# Substitutions in a minibinder against a ubiquitin-conjugating enzyme

The target is a ubiquitin-conjugating enzyme from Bythopirellula polymerisocia, or possibly one domain of it. Its site consists mostly of loops and faces a three-helix binder of 85 residues.

Target sequence: MSTLEHDLRNLSCAGFSLWVDERRRFVIVEHVQLPLGYDRHWIPVLIELPRSYPMVPPGVGGNRVYIPKGMRFLGSLLQDVHPACTPNFITPGWRDWAWLCYEKIDWNPLRDDLITFIELIRANLTNPTTF

Starting binder sequence: PPGESEEERRRRRRQMRKEPDQKMRELSGSPAELKQLARDSLEDVAAARRSLAEAARTGAYPDAIEMLDYLDVLEQAARKILAER

Predicted complex (target, then binder):
């Protein structure tokens, strides 16, 4: 079983509800809890998966992370969320995705996994830069 | 990870840089899988470099420089694997 399959299983076992692309191009983590201050408590997070996962982490280069369009923190839109940038593939449901562009990825392929990556995303959403 | 100091982050990144060849071998169950992982890594490195080069033109990200260093080491390991024997 590949490292990706192990990490997806571990994410599911940790209680995350997942939608996994059959061809493993992306995964949607359906209910990620947001920090306080947002206009909603839970969001889906779409993570594009590099072919060499875990050697190259998600969220770098052409492998993007997407969250819902129009999220507001304390009433303001987020500067690092790009609503004109959407996934290149069809996703389940009628969802309006926006690219979450975050700057800081610290990655160890033997230690980090999708659970730690979700926590990294949550950390990046804790004190966002707003308009 | 959140709460990590600058020194702790540098130490962790140094450890990552030492082990890409070992990590690829540990993750691969056969020589064919190892070569495929190396090829996939090179493709992902190339894509990552293109995106990070665009970001660097608009202003350097501190962690982008560290990721570029990691990508260099990963590329070297992958090319070495593909050239072996």
């Amino acid at each position: 079983m590949s490292t990706l399959e192990h990490d997806l299983r571990n994410l599911s076992c940790a209680g995350f509800s997942l939608w996994v692309d059959e061809r493993r191009r992306f995964v949607i983590v359906e209910h990620v809890q947001l920090p306080l201050g947002y206009d909603r408590h839970w969001i889906p997070v779409l993570i594009e998966l590099p072919r060499s996962y875990p050697m190259v982490p998600p969220g770098v280069g052409g492998n993007r992370v997407y969250i819902p369009k129009g999220m507001r923190f304390l009433g303001s839109l987020l500067q690092d969320v790009h609503p004109a940038c959407t996934p290149n593939f069809i996703t389940p449901g009628w969802r309006d995705w926006a690219w979450l562009c975050y700057e800081k990825i610290d990655w160890n392929p033997l230690r980090d996994d999708l659970i730690t990556f979700i926590e990294l995303i949550r950390a990046n959403l804790t004190n966002p830069t707003t308009f | 990870p959140p709460g990590e100091s600058e020194e702790e982050r540098r130490r962790r990144r140094r450890q990552m840089r030492k082990e890409p060849d070992q990590k690829m071998r540990e993750l691969s169950g056969s020589p064919a899988e190892l070569k495929q992982l190396a090829r996939d890594s090179l493709e992902d490195v190339a894509a990552a470099r293109r995106s990070l080069a665009e970001a660097a033109r608009t202003g350097a990200y501190p962690d982008a420089i560290e990721m570029l260093d990691y990508l260099d080491v990963l590329e070297q390991a992958a090319r070495k694997i593909l050239a072996e024997r």

All structures and binding outcomes here are computational estimates, and none has been tested by experiment. Each mutant is compared with its parent, the best design up to that point. Substituted positions always belong to the binder.

## The target loop from R51 to V56

Mutant 1 combines R to K at position 12, L to W at 37 and A to V at 47. R12 has no stable target contact, L37 rests against target S52 and M55, and A47 grazes target G61 and G62. The combination is predicted to weaken binding greatly. W37 trades S52 for P54, V47 meets G61, and binder K23 and M67 lose target P109 and V60, respectively. Added bulk may unsettle the fit, but no single substitution can be blamed.

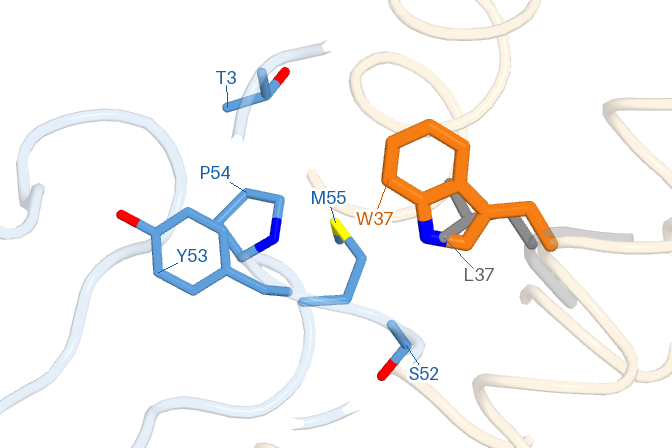
L to W at position 37 near target S52, P54 and M55, with the old side chain gray, the new one orange and target residues blue. Dashes in these pictures mark polar contacts in a single prediction; the text goes by what most predictions agree on, which may be fewer bonds.

Mutant 2 changes L to D at position 74, where the helix 3 leucine lies against target M55. This is expected to reduce affinity sharply, and no reliable bound arrangement emerges. A carboxylate is probably costly to shield from water beside a nonpolar methionine.

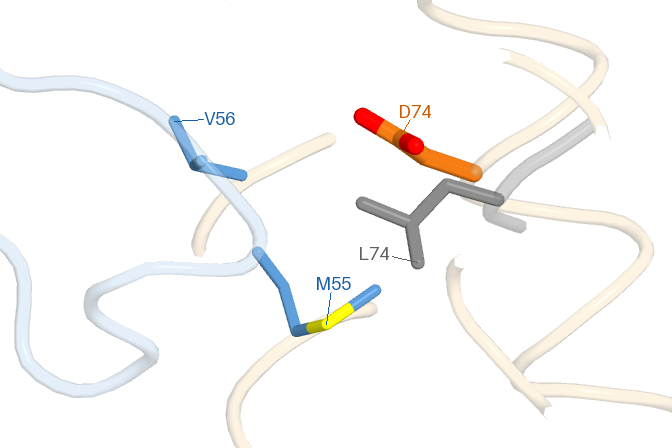
L to D at position 74, laid onto the parent's pose near target M55 and V56.

Mutant 3 changes D to L at position 44. This helix 2 aspartate hydrogen-bonds to the backbone of target R51 and S52 and to the S52 side chain, and also touches V56. Leucine is predicted to impair binding severely, leaving the placement of the binder uncertain. It cannot form those hydrogen bonds, so it likely covers polar loop groups without satisfying them.

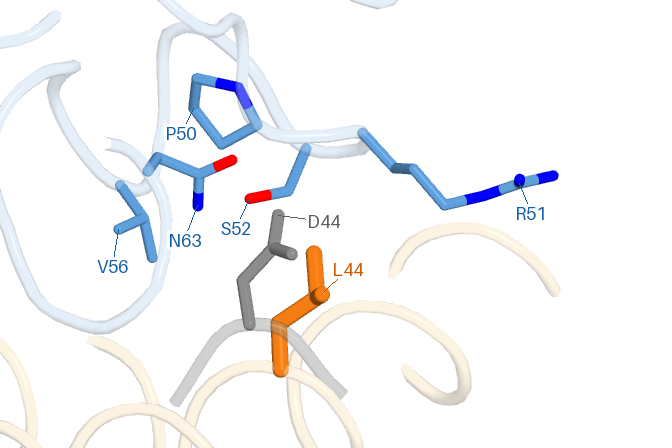
D to L at position 44, laid onto the parent's pose near target R51, S52 and V56.

Mutant 4 changes Y to F at position 70. The helix 3 tyrosine hydrogen-bonds to the backbone of target M55 and contacts P109. Removing its hydroxyl is predicted to strengthen binding, and this mutant becomes the parent. F70 only brushes M55, and some contacts lapse, including binder L74 with target M55 and binder D63 with target K104. However, binder E26 and L27 now reach target L110, and L27 also meets M55. Giving up the hydrogen bond may let helix 1 settle more closely against the target.

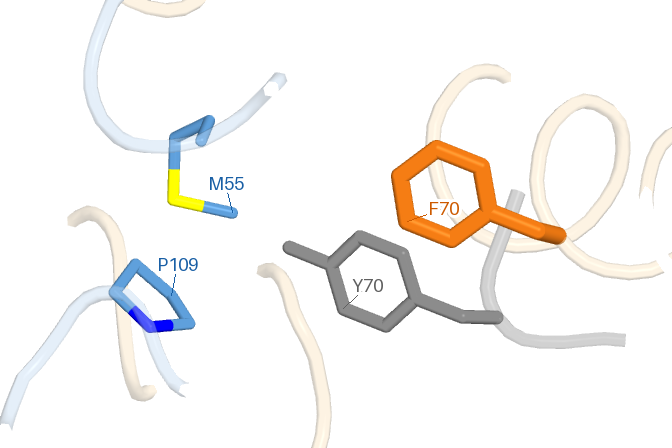
Y to F at position 70, beside target M55 and P109.

## The target's glycine-rich loop and L110

Mutant 5 carries E to N at position 19, Q to A at 22 and A to R at 47. None of the three parent residues holds a persistent target contact. The set is computed to be strongly unfavorable. N19 and A22 make no lasting contact either, while R47 skims target R51 and G61 to N63. The binder shifts, and its E26 and L27 lose target L110. That displacement may explain the result, though its source among the three is unclear.

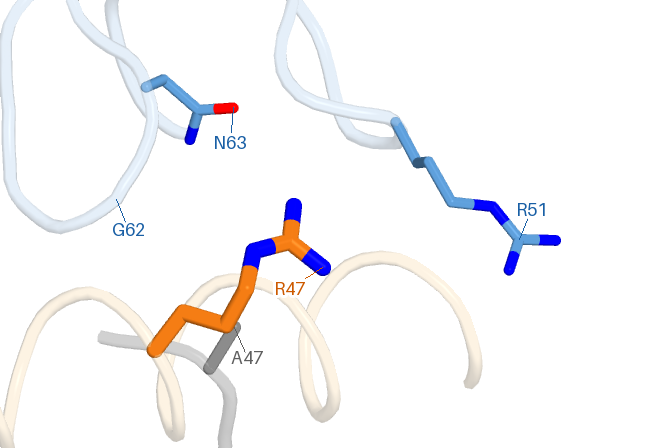
A to R at position 47, near target R51, G62 and N63.

Mutant 6 combines E to R at position 26, A to R at 48 and F to L at 70. E26 contacts target L110, while A48 and F70 lightly touch target G61 and M55, respectively. These changes are predicted to diminish binding greatly, and the complex cannot be modelled with confidence. Crowding by R48, charge reversal at 26 and loss of the aromatic ring are all plausible causes.

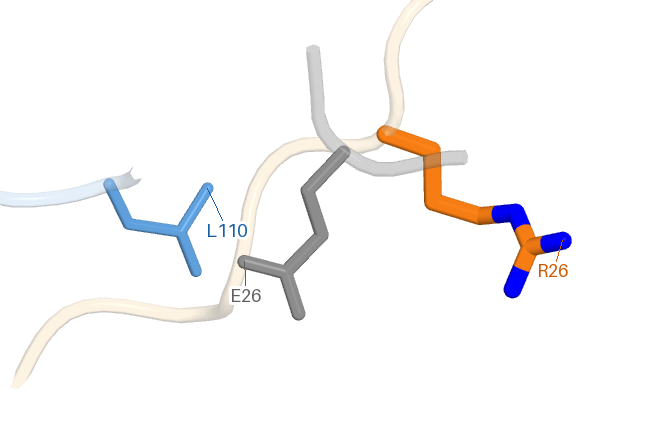
E to R at position 26, laid onto the parent's pose near target L110.

Mutant 7 has K to M at position 18, Y to F at 61 and M to E at 67. Of the old residues, only M67 has a steady contact, with target V60. Predicted binding is essentially unchanged, and the parent is kept. M18 reaches target L110, F61 stays unengaged, and E67 retains V60 while hydrogen-bonding to the target G61 backbone. The new contacts may simply offset the cost of placing a charge beside valine.

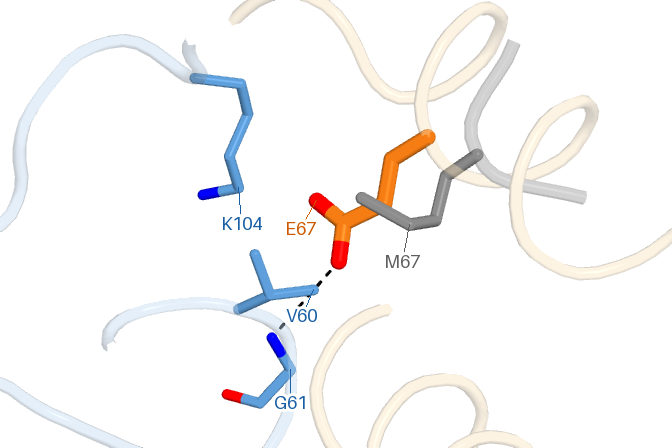
M to E at position 67, near target V60, G61 and K104.

Mutant 8 changes S to V at position 51, a helix 2 serine that lies against target G61. Valine is expected to reduce affinity substantially. It still touches G61, but binder E26, L27 and E43 lose their packing with target L110, M55 and R51, respectively. Glycine allows a close approach to the target backbone, and a branched side chain here probably disturbs the seating of the whole binder.

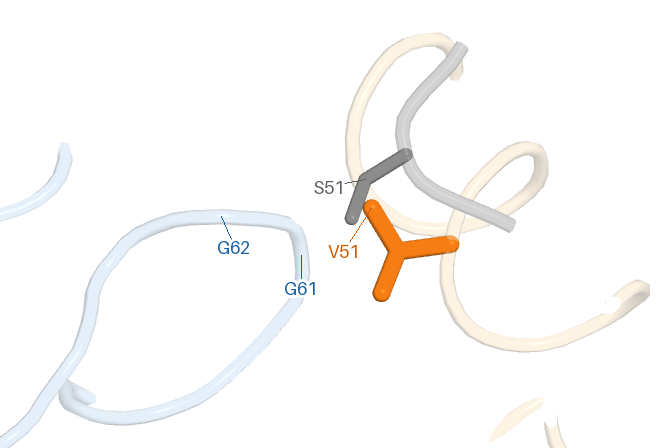
S to V at position 51, beside target G61 and G62.

Mutant 9 changes E to R at position 66, which has no regular contact with the target. The substitution is predicted to impair binding. R66 also stays clear, yet the binder moves: its F70 gains target P109, while helix 1 gives up its E26 and L27 contacts with target L110. Charge reversal may act indirectly, but the contacts do not explain why the binder moves.

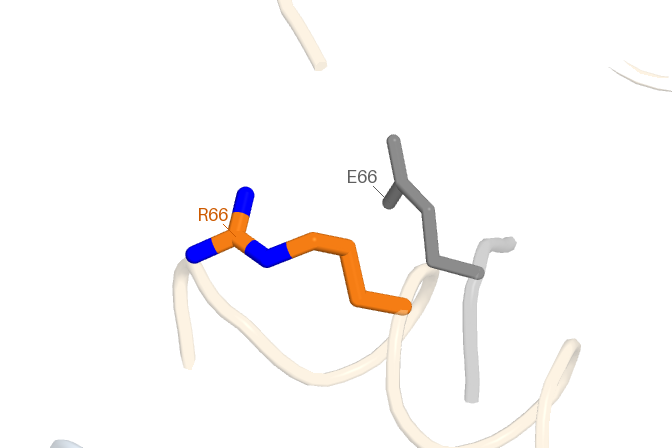
E to R at position 66, with the old binder laid onto the new pose and no target residue close enough to draw.

Mutant 10 changes S to Q at position 51, again replacing the serine against target G61. This is predicted to weaken binding. Q51 makes only glancing contact with target G61, G62 and R64, the binder shifts, and the same three packing contacts disappear as with valine. Since both a polar and a nonpolar replacement fare worse, size is the likely constraint. Glutamine's flexibility may explain its milder penalty.

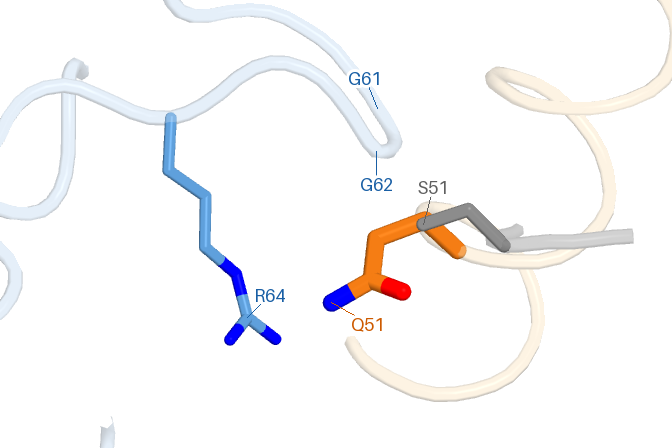
S to Q at position 51, near target G61, G62 and R64.

## Around target R51, M55 and P109

Mutant 11 combines E to Q at position 26, D to T at 40 and E to A at 43. E26 touches target L110, D40 lies against target R51 and S52, and E43 forms a salt bridge with R51. Together the substitutions are computed to be highly unfavorable, with no dependable docking geometry. Removing both acids near R51 may matter, as may the poor helix propensity of threonine, but the effects are not separated.

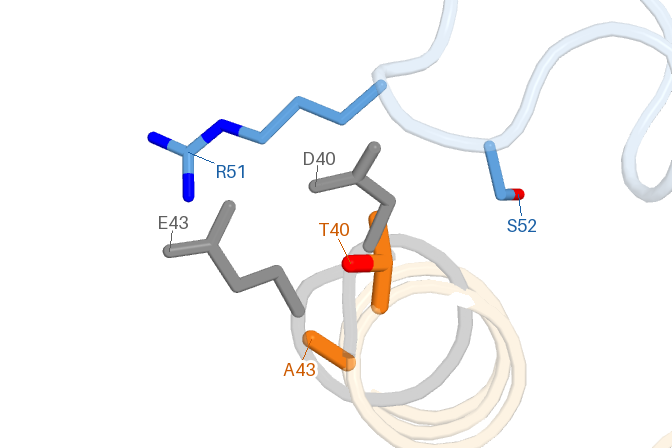
D to T at position 40 and E to A at 43, near target R51 and S52.

Mutant 12 carries E to A at position 26, P to L at 31 and F to Y at 70. In the parent, E26 meets target L110, P31 has no steady partner, and F70 grazes target M55. The trio is predicted to diminish binding. A26 and L31 make no stable contact. Y70 recovers its hydrogen bond to the M55 backbone and its contact with target P109, while binder L27 loses M55. This agrees with the earlier preference for phenylalanine, although the other substitutions may contribute.

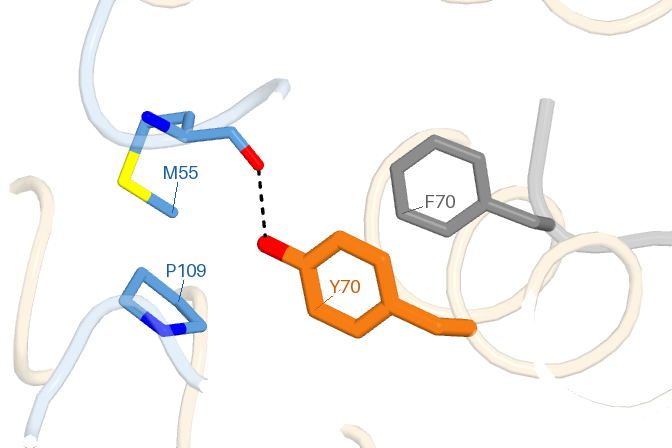
F to Y at position 70, beside target M55 and P109.

Mutant 13 changes D to L at position 44, now in the F70 parent. Here D44 contacts target P50, R51 and V56 and retains its hydrogen bonds to R51 and S52. Leucine is again predicted to weaken binding drastically, and no credible complex forms in the model. The same result in two backgrounds suggests that these hydrogen bonds anchor the binder.

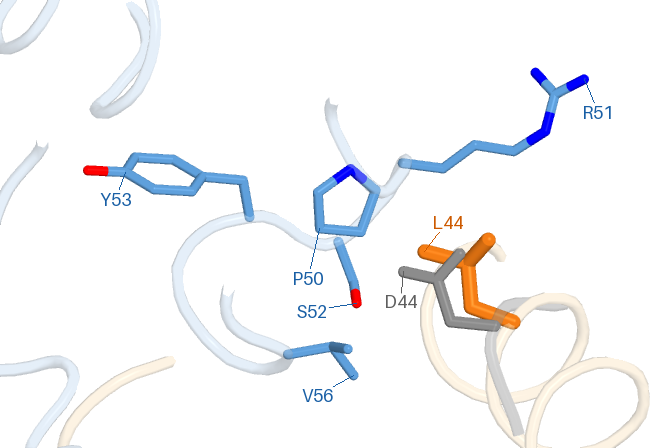
D to L at position 44, laid onto the parent's pose near target P50, R51, S52 and V56.

Mutant 14 combines P to N at position 20, D to L at 40 and A to R at 47. P20 brushes target M55, D40 contacts target R51 and S52, and A47 has no consistent partner. The set is predicted to boost binding, and all three substitutions enter the new parent. N20 sits against M55, L40 keeps both of the aspartate's neighbors, and R47 hydrogen-bonds to target N63 and the G62 backbone. Binder F70 also gains target I105. The credit cannot be divided, but position 40 evidently needs no acid, and R47 finds hydrogen bonds that it lacked in mutant 5.

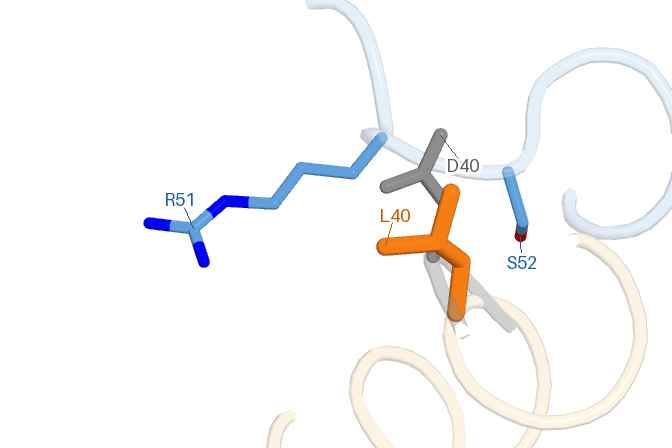
D to L at position 40, beside target R51 and S52.

Mutant 15 has L to R at position 37, L to I at 40 and A to G at 60. L37 touches target S52 and M55, L40 touches target R51 and S52, and the loop residue A60 has no firm contact. Affinity is expected to fall steeply, and the binder's position is unresolved. A charge beside M55, branching near the helix backbone and a looser loop could each contribute. Both mutants that replace L37 fare poorly, though neither isolates it.

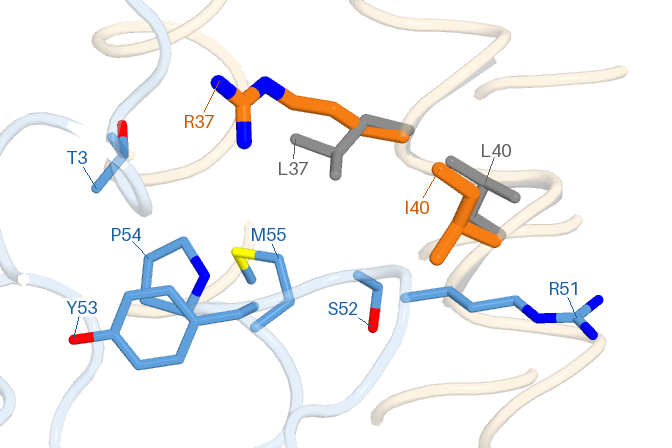
L to R at position 37 and L to I at 40, laid onto the parent's pose near target R51, S52, P54 and M55.

Mutant 16 changes E to N at position 19, where the helix 1 glutamate has no enduring target contact. This is predicted to improve binding, and the substitution is kept. N19 lies against target N108 and L110. Binder N20 gains target P109, binder A48 gains target V60, and binder S51 hydrogen-bonds to target R64, while binder L27 and L37 lose target M55 and S52, respectively. A shorter, neutral side chain probably fits this edge more easily. Both N19 and R47 appeared in mutant 5, so that result may reflect its A22 or its different background.

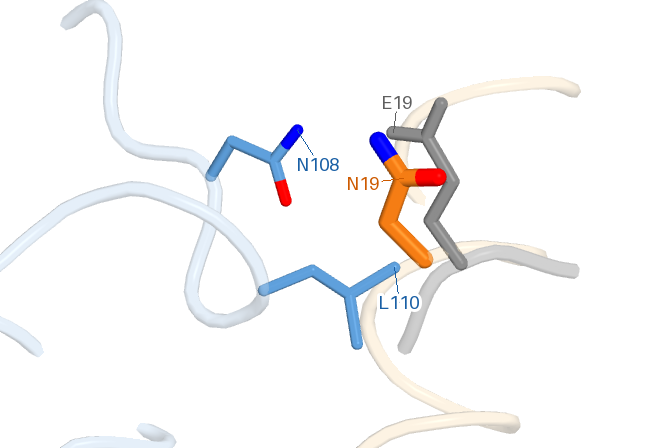
E to N at position 19, beside target N108 and L110.

## The whole interface

Mutant 16 is the best design overall, with a confidently modelled interface and much stronger predicted binding than the start. It carries N19, N20, L40, R47 and F70.

Final binder sequence: PPGESEEERRRRRRQMRKNNDQKMRELSGSPAELKQLARLSLEDVARARRSLAEAARTGAYPDAIEMLDFLDVLEQAARKILAER

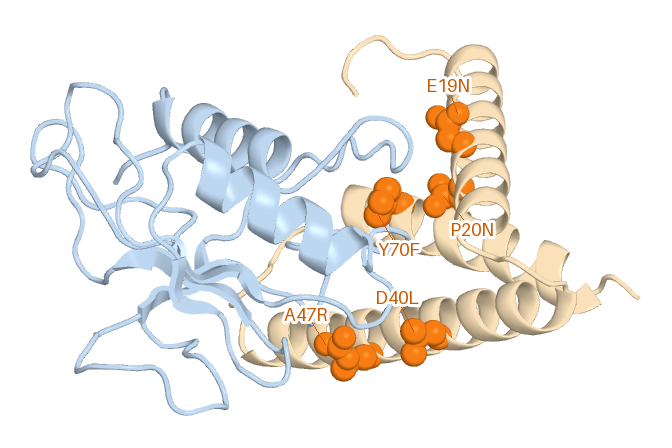
The final complex, with the target pale blue, the binder pale orange and side chains that differ from the start as orange spheres.

The predictions favor a polar anchor beside a broad nonpolar surface. Binder D44 supplies the anchor by hydrogen-bonding to target R51 and S52, and binder E43 adds a salt bridge to R51. Binder M24 and L37 cover target M55, while binder M67, F70, L71 and L74 meet the patch formed by target V56, P57, V60, I105 and W107. Phenylalanine is preferred to tyrosine at position 70.

Against target G61, the predictions favor a small serine at position 51, and at position 19 they favor neutral asparagine beside target N108 and L110. N20, L40 and R47 are supported as a group, with R47 reaching target N63.

The clearest things to avoid are leucine at 44, aspartate at 74, larger side chains at 51 and arginine at 66. Bulky or charged replacements at 37 are also suspect, though they are tested only in combinations.